Engineer: The target is a PTS EIIA type-4 domain-containing protein: MNFILAGHGNIAIEMKKSIEMIAGEYTNLHAITFQLGEGIETLKDKYLKIISQSTEQPFIIITDIFSGSPYNAAAMLAMQNGNIEVISGLSLPLCLALLHIDYSSINLEETFEQLNDMKADFIKSFSQLSKNIAKHEEF

The starting design is a 77-residue minibinder: QKEHFYRSAKLLIQILLDPAEGDEEEKENFTERGDSFLKQLKENPELTEDEAMKEFDDFYEDWEEYMKKQRAKKKQQ

A model of the two together, with the target as the first chain:
């Protein structure tokens, strides 16, 4: 399984660095930029440059914003290639979860289902958690 | 292959148009273009995937330009 991180500006490059700080270097983890003045065709070209280097393996493209230009460019490539999956919501917890899935026994389209209960752990509110403690304070 | 392309195109059109704001007449025009494109994909055996992708790229360019104008109007309000 190969991964491409994408997002506005340098967010994907910095995310890759952060992942490698935590979990070590990955040869199957790539990142592209989306700079001011670039458009959908530039994004497609950046994706295809990476994908063309590993034609036999599927790709998961992880983007920052749902229906943003990085997402839409990736979705257009996925229209022409069933070995491309696109997931929005780029974050450290999401990337780490996806990197540690066992892909040997699942189809590409099952990737999002494998996240299942872990999605609840990507975002936590201190105030909401604090309300749960207040419920138990009487005892 | 052609079934995957059709379903993926239909989905992406829905993703693009569902949150679209602005003139309902213009939104309806893009909906009609999307429906016509999908009909072509399903009913025209001579339409190649490369030709279809070219038409989708043109649709996306026009939609993106429309959305830029709508976002500019919203900032002025």
């Amino acid at each position: 399984m190969n991964f491409i991180l994408a997002g506005h500006g340098n967010i994907a490059i910095e995310m890759k660095k952060s992942i490698e700080m935590i979990a070590g270097e990955y040869t199957n983890l790539h990142a592209i930029t989306f700079q001011l003045g670039e458009g959908i065709e530039t994004l497609k070209d950046k994706y295809l440059k990476i994908i063309s280097q590993s034609t036999e393996q599927p790709f998961i493209i992880i983007t920052d914003i749902f229906s943003g230009s990085p997402y839409n460019a990736a979705a257009m490539l996925a229209m022409q290639n069933g070995n491309i999956e696109v997931i929005s919501g780029l974050s450290l917890p999401l990337c780490l979860a996806l990197l540690h899935i066992d892909y040997s026994s699942i189809n590409l389209e099952e990737t999002f289902e494998q996240l299942n209960d872990m999605k609840a752990d990507f975002i936590k509110s201190f105030s909401q958690l604090s309300k749960n403690i207040a419920k138990h304070e009487e005892f | 292959q052609k079934e995957h392309f059709y379903r993926s195109a239909k989905l992406l059109i829905q993703i693009l148009l569902d949150p679209a704001e602005g003139d309902e007449e213009e939104k309806e025009n893009f909906t009609e273009r999307g429906d016509s494109f999908l009909k072509q994909l399903k009913e025209n055996p001579e339409l190649t995937e490369d030709e279809a992708m070219k038409e989708f790229d043109d649709f996306y360019e026009d939609w993106e330009e429309y959305m830029k104008k709508q976002r500019a109007k919203k900032k002025q309000q």

How does it sit?

Analyst: All structures and outcomes here are predicted, not measured, and real binding may differ. From binder helix 1, His4, Phe5, Ser8 and Leu12 lie along the target between Ala75 and Gly82, while Ile15 meets target Phe66 and Ser67. From helix 3, Met53 and Phe56 cover target Met76 and Met79, Asp57 pairs with target Lys44, and Tyr60 hydrogen-bonds to target Asn72.

Engineer: What does H4R/D57E do?

Analyst: It ranks lower than the start, which remains the incumbent. Arg4 keeps histidine's hydrogen bond to the target's Ala78 backbone and adds one to that of Met79, but loses Gly82. Glu57 retains the salt bridge to target Lys44 without crowding the negative Glu41. These apparent gains leave the decline unexplained.

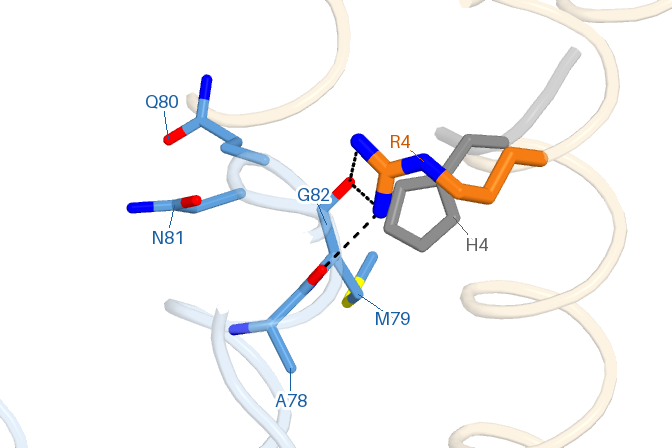
H4R beside target Ala78, Met79 and Gly82, with the old side chain gray, the new one orange and target residues blue. Throughout, dashed lines are the polar contacts of just the one model drawn; some don't hold up in repeat predictions, and the text doesn't count them.

Engineer: And L12F/D57E?

Analyst: The pair is predicted to be tolerated, with no gain, so the incumbent stays. Leu12 touches target Ala75, whereas the larger phenylalanine also reaches Asn72, Met76 and Met79. Glu57 again keeps its salt bridge. Broader contact need not improve a design.

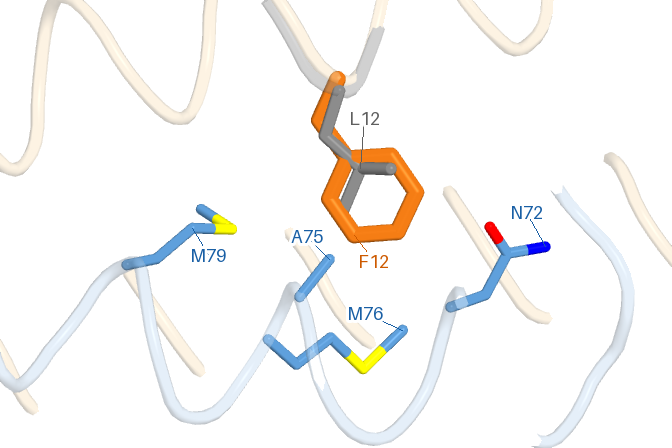
L12F among target Asn72, Ala75, Met76 and Met79.

Engineer: What about P19Q/Y66H?

Analyst: Computed binding goes up, making this the incumbent. In helix 1, Pro19 has no lasting target contact, but Gln19 rests against target Ser67, and binder Leu12 gains target Met79. Binder position 66, in helix 3, stays off the interface. Glutamine may suit both the polar serine and the helix better than proline, though neither substitution is tested alone.

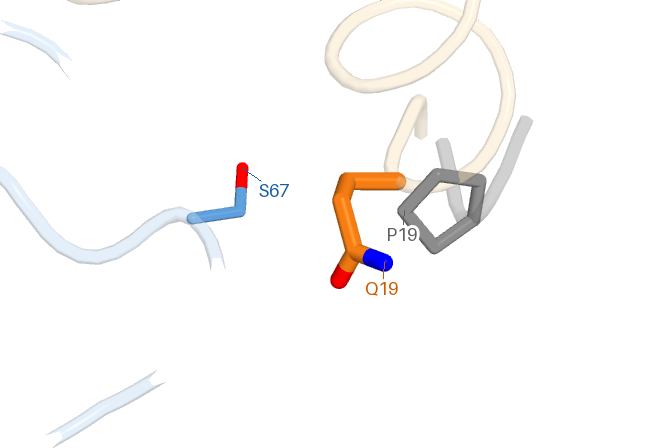
P19Q next to target Ser67.

Engineer: How does Y60W/E64Q fare?

Analyst: It ranks far lower, and the binder cannot be placed reliably. In the incumbent's helix 3, Tyr60 fits against target Ile40, Asn72 and Met76, and Glu64 hydrogen-bonds to target Ser69. Tryptophan is bulkier and lacks tyrosine's hydroxyl, so it may spoil the fit and the hydrogen bond to target Asn72, but Gln64 could also contribute.

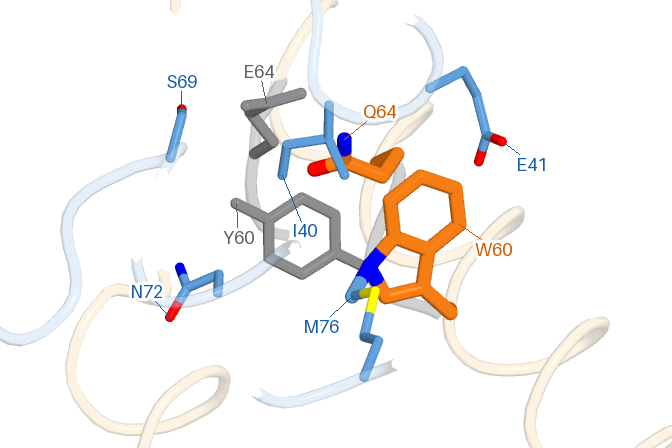
Y60W/E64Q with target Ile40, Ser69, Asn72 and Met76.

Engineer: What happens with F5M/A9H?

Analyst: This is predicted to be severely damaging, leaving no dependable pose. In helix 1, Phe5 lies against target Met79 and Gln80, and Ala9 just grazes that methionine. Losing the flat ring, or crowding the spot with a polar histidine, could disturb this packing.

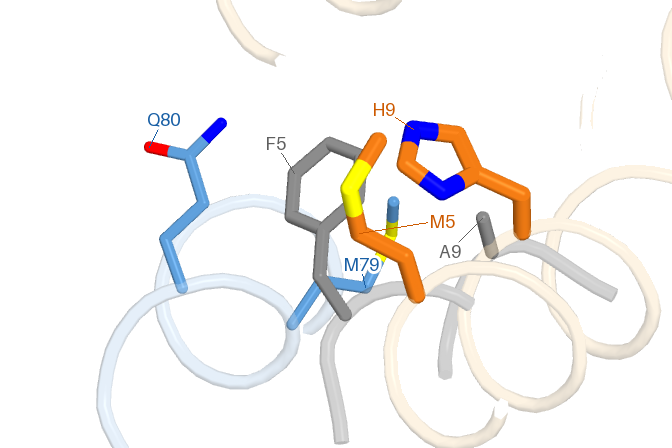
F5M/A9H near target Met79 and Gln80.

Engineer: And E49I/K69R?

Analyst: Computed binding is essentially unchanged, and the incumbent stays. In helix 3, Ile49 gives up glutamate's faint contact with target Gln80, while binder position 69 engages the target with neither side chain. Little changes at the interface.

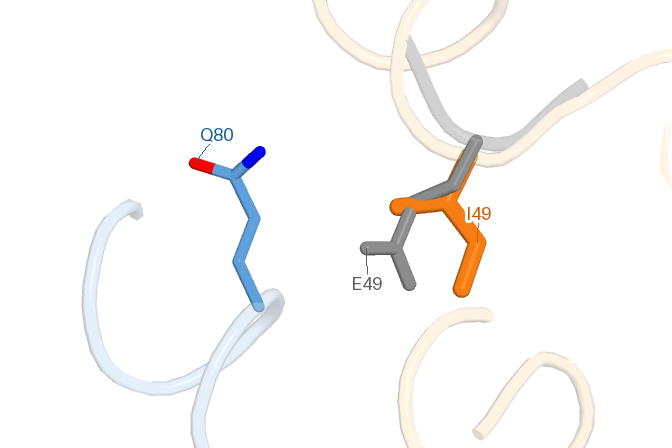
E49I beside target Gln80.

Engineer: Where does F56V/E64M rank?

Analyst: Far lower. Phe56 spans target Met76 and Met79, but the short valine reaches only Met79. Met64 merely brushes target Ser69, losing glutamate's hydrogen bond. Binder Leu12 and Met53 also lose target Ala75 and Met79 respectively, and binder Gln19 trades packing for a hydrogen bond at target Ser67. Thinner hydrophobic cover and the lost bond at position 64 are both plausible causes.

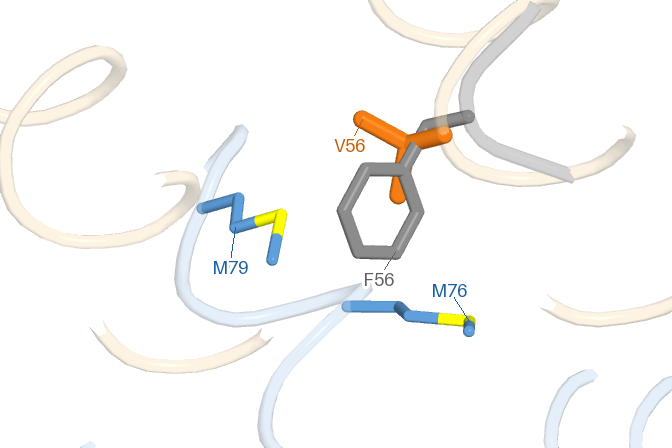
F56V with target Met76 and Met79.

Engineer: What does L12D/M53L give?

Analyst: Computed binding goes down sharply, and no trustworthy placement emerges. The incumbent's Leu12 sits against target Ala75, Met76 and Met79, where burying a charged aspartate would probably be costly. Branched leucine might also fit worse than flexible Met53 against target Met76, Met79 and Gln80.

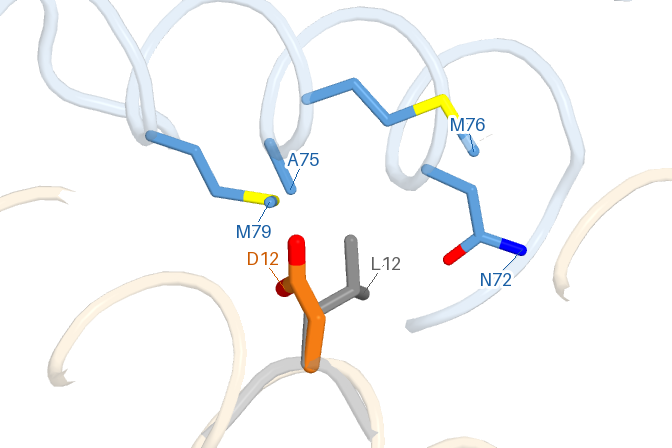
L12D laid onto the earlier design's pose, with target Asn72, Ala75, Met76 and Met79.

Engineer: How about S8Y/D57R?

Analyst: That design ranks lower. Tyr8 adds target Ala78 to serine's contact with Met79. Arg57 reverses aspartate's situation, forming a salt bridge with target Glu41 while facing a like charge in Lys44. Binder His4, Leu12 and Gln19 lose their packing with target Gly82, Met79 and Ser67 respectively, which may outweigh the additions.

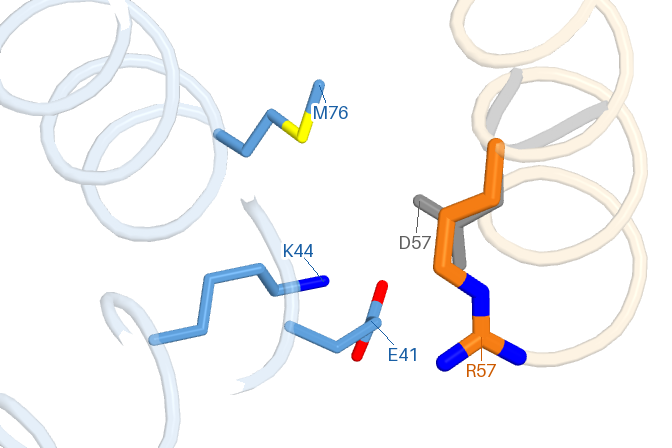
D57R near target Glu41, Lys44 and Met76.

Engineer: And A20I/S36A?

Analyst: The pair is predicted to be advantageous and joins P19Q/Y66H in the incumbent. Neither binder position 20, in a loop, nor 36, in helix 2, holds a target contact before or after, so contacts do not explain it. Alanine favors helices and might steady the fold, but that is conjecture.

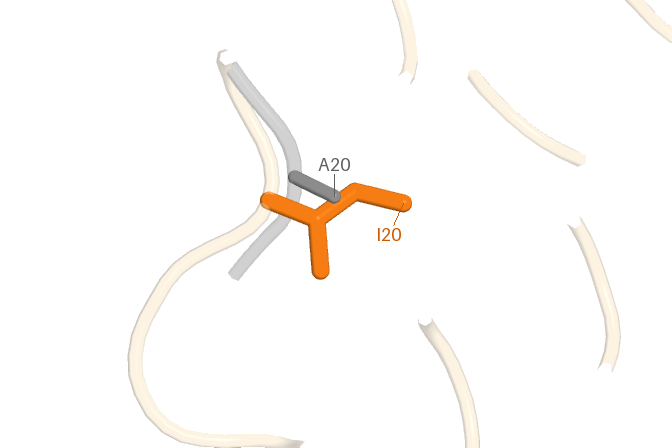
A20I, with no target residue close enough to draw.

Engineer: What comes of M53Q/D57N?

Analyst: Computed binding goes down steeply. In this incumbent Met53 leans only on target Gln80, as does Gln53, although binder Glu49 loses the contact it now has there. Neutral Asn57 replaces the salt bridge to target Lys44 with a hydrogen bond. Lost charge pairing, or added polarity beside the target's methionines, could be responsible.

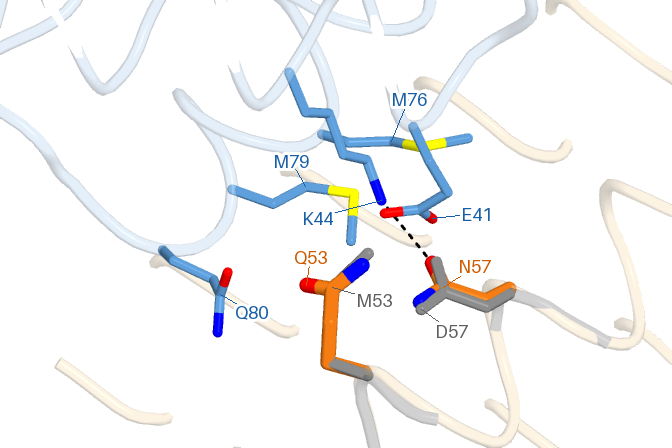
M53Q/D57N with target Glu41, Lys44, Met76, Met79 and Gln80.

Engineer: How does L12F/Q40E compare?

Analyst: It ranks about level and is not carried forward. Phe12 keeps leucine's contacts and adds target Asn72, while binder position 40, in helix 2, remains off the interface. Binder Gln19 switches from packing to hydrogen bonding with target Ser67. Phenylalanine again appears to fit without an evident benefit.

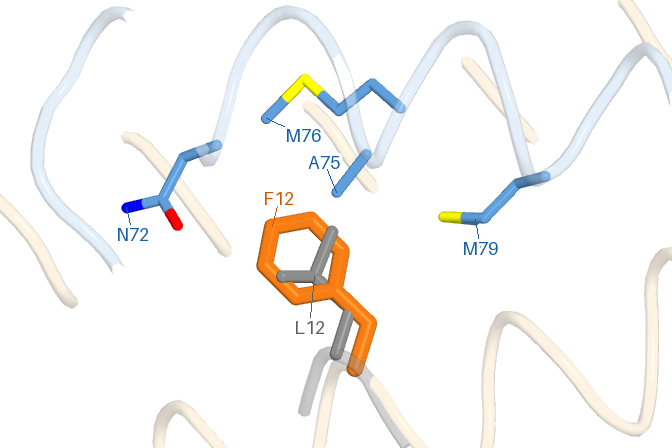
L12F beside target Asn72, Ala75, Met76 and Met79.

Engineer: What about E49R/F56L?

Analyst: It is predicted to be highly damaging. Arg49 loses glutamate's contact with target Gln80, and Leu56, like valine, keeps target Met79 but misses Met76. Binder His4 also lets go of target Ala78 and Gly82, and binder Phe5 of target Gln80, although binder Ile15 and Gln19 form new interactions with target Ser67. Both aliphatic replacements suggest that position 56 needs the ring's reach, though each has a companion substitution.

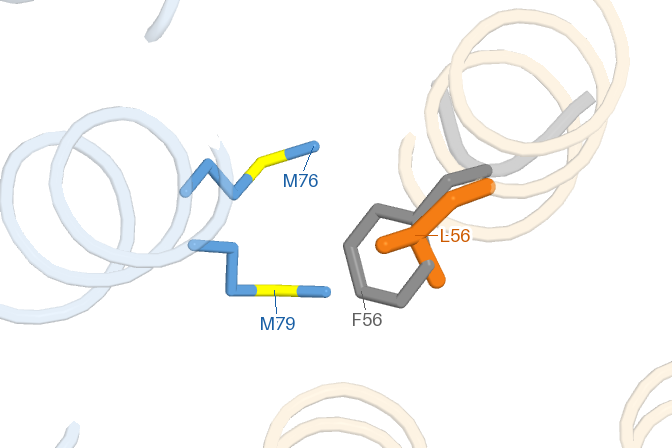
F56L with target Met76 and Met79.

Engineer: And L12A/F56Y?

Analyst: Computed binding goes down. Ala12 only skims target Met79, where leucine covers Ala75 and both methionines. Tyr56 preserves phenylalanine's contacts, so the gap at position 12 seems the likelier cause, though the added hydroxyl may carry its own cost.

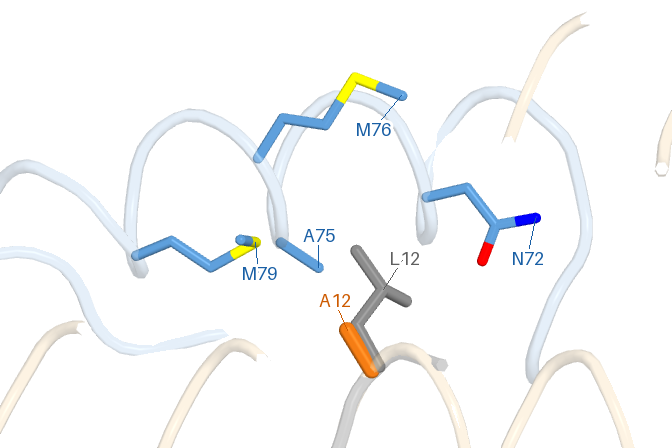
L12A among target Asn72, Ala75, Met76 and Met79.

Engineer: Where does E49D/W63Y land?

Analyst: It ranks lower. The shorter Asp49 no longer reaches target Gln80, and Tyr63, also in helix 3, loses tryptophan's glancing contacts with target Ser67 and Asn72. These peripheral contacts may matter together, though their shares cannot be separated.

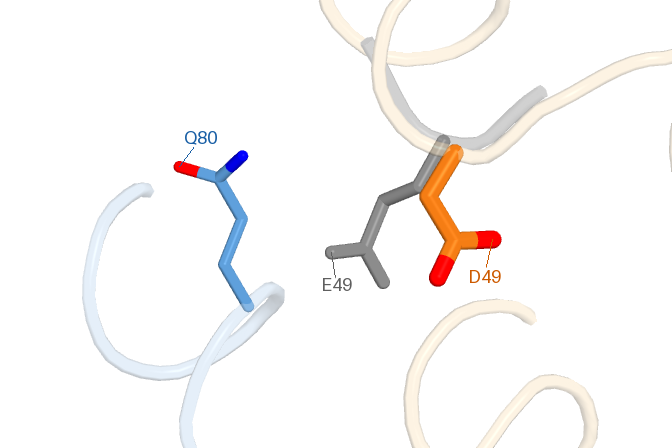
E49D next to target Gln80.

Engineer: What does L12W/F56Y do?

Analyst: The design ranks far lower, with no credible bound arrangement. Leu12 and Phe56 share target Met76 and Met79, so enlarging both may overcrowd that patch. Tyr56 keeps its contacts alongside Ala12, which points toward tryptophan or the combination.

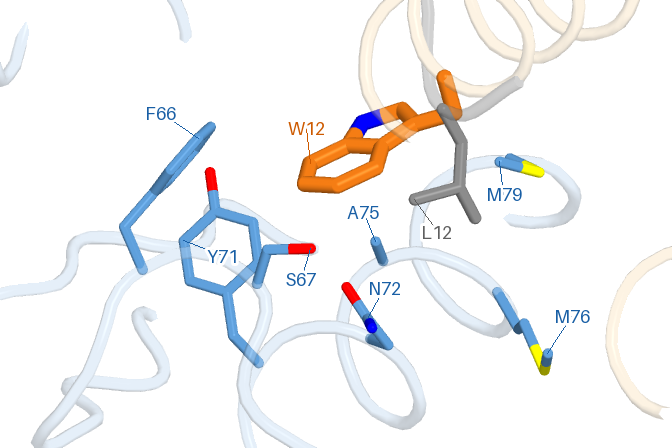
L12W with target residues including Tyr71, Asn72, Ala75, Met76 and Met79.

Engineer: How about Q1S/L47F?

Analyst: Computed binding holds about steady, and the incumbent stays. Both binder positions lie in loops without persistent target contact, before or after. Binder Glu49 loses target Gln80, suggesting that this contact is dispensable.

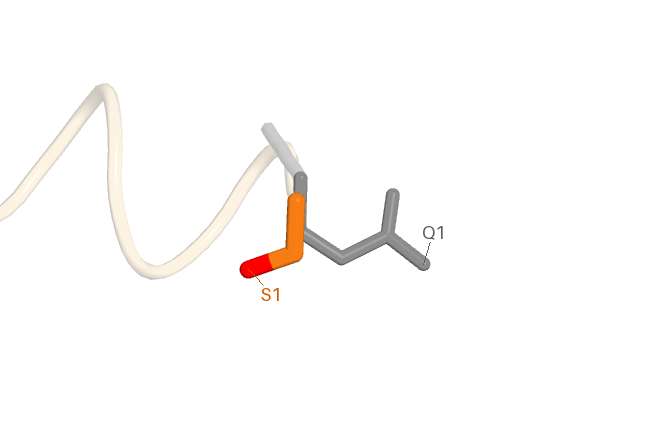
Q1S, with no target residue near enough to show.

Engineer: Which design is best overall?

Analyst: The one carrying P19Q/A20I/S36A/Y66H, which ranks far higher than the start and has a confidently predicted interface: QKEHFYRSAKLLIQILLDQIEGDEEEKENFTERGDAFLKQLKENPELTEDEAMKEFDDFYEDWEEHMKKQRAKKKQQ

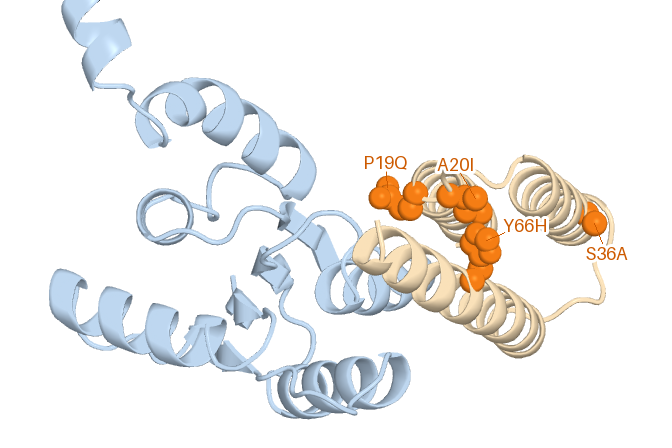
The final complex, with the target pale blue, the binder pale orange and side chains that differ from the start as orange spheres.

Engineer: What does this target want from a binder?

Analyst: The predictions favor well-fitted hydrophobic cover over target Ala75, Met76 and Met79, supplied by binder Phe5, Phe56 and leucine or phenylalanine at 12. Around that core, they favor keeping binder His4 at the target's Ala78 backbone, Met53 at target Gln80, an acidic residue at 57 for target Lys44, Tyr60 at target Asn72 and Glu64 near target Ser69. The gains come with Gln19 beside target Ser67 and with substitutions off the interface.

Because substitutions come in pairs, these preferences are inferences. The predictions argue against a charged, tiny or oversized side chain at binder position 12, a smaller aliphatic one at 56, a neutral or positive one at 57, and tryptophan at 60.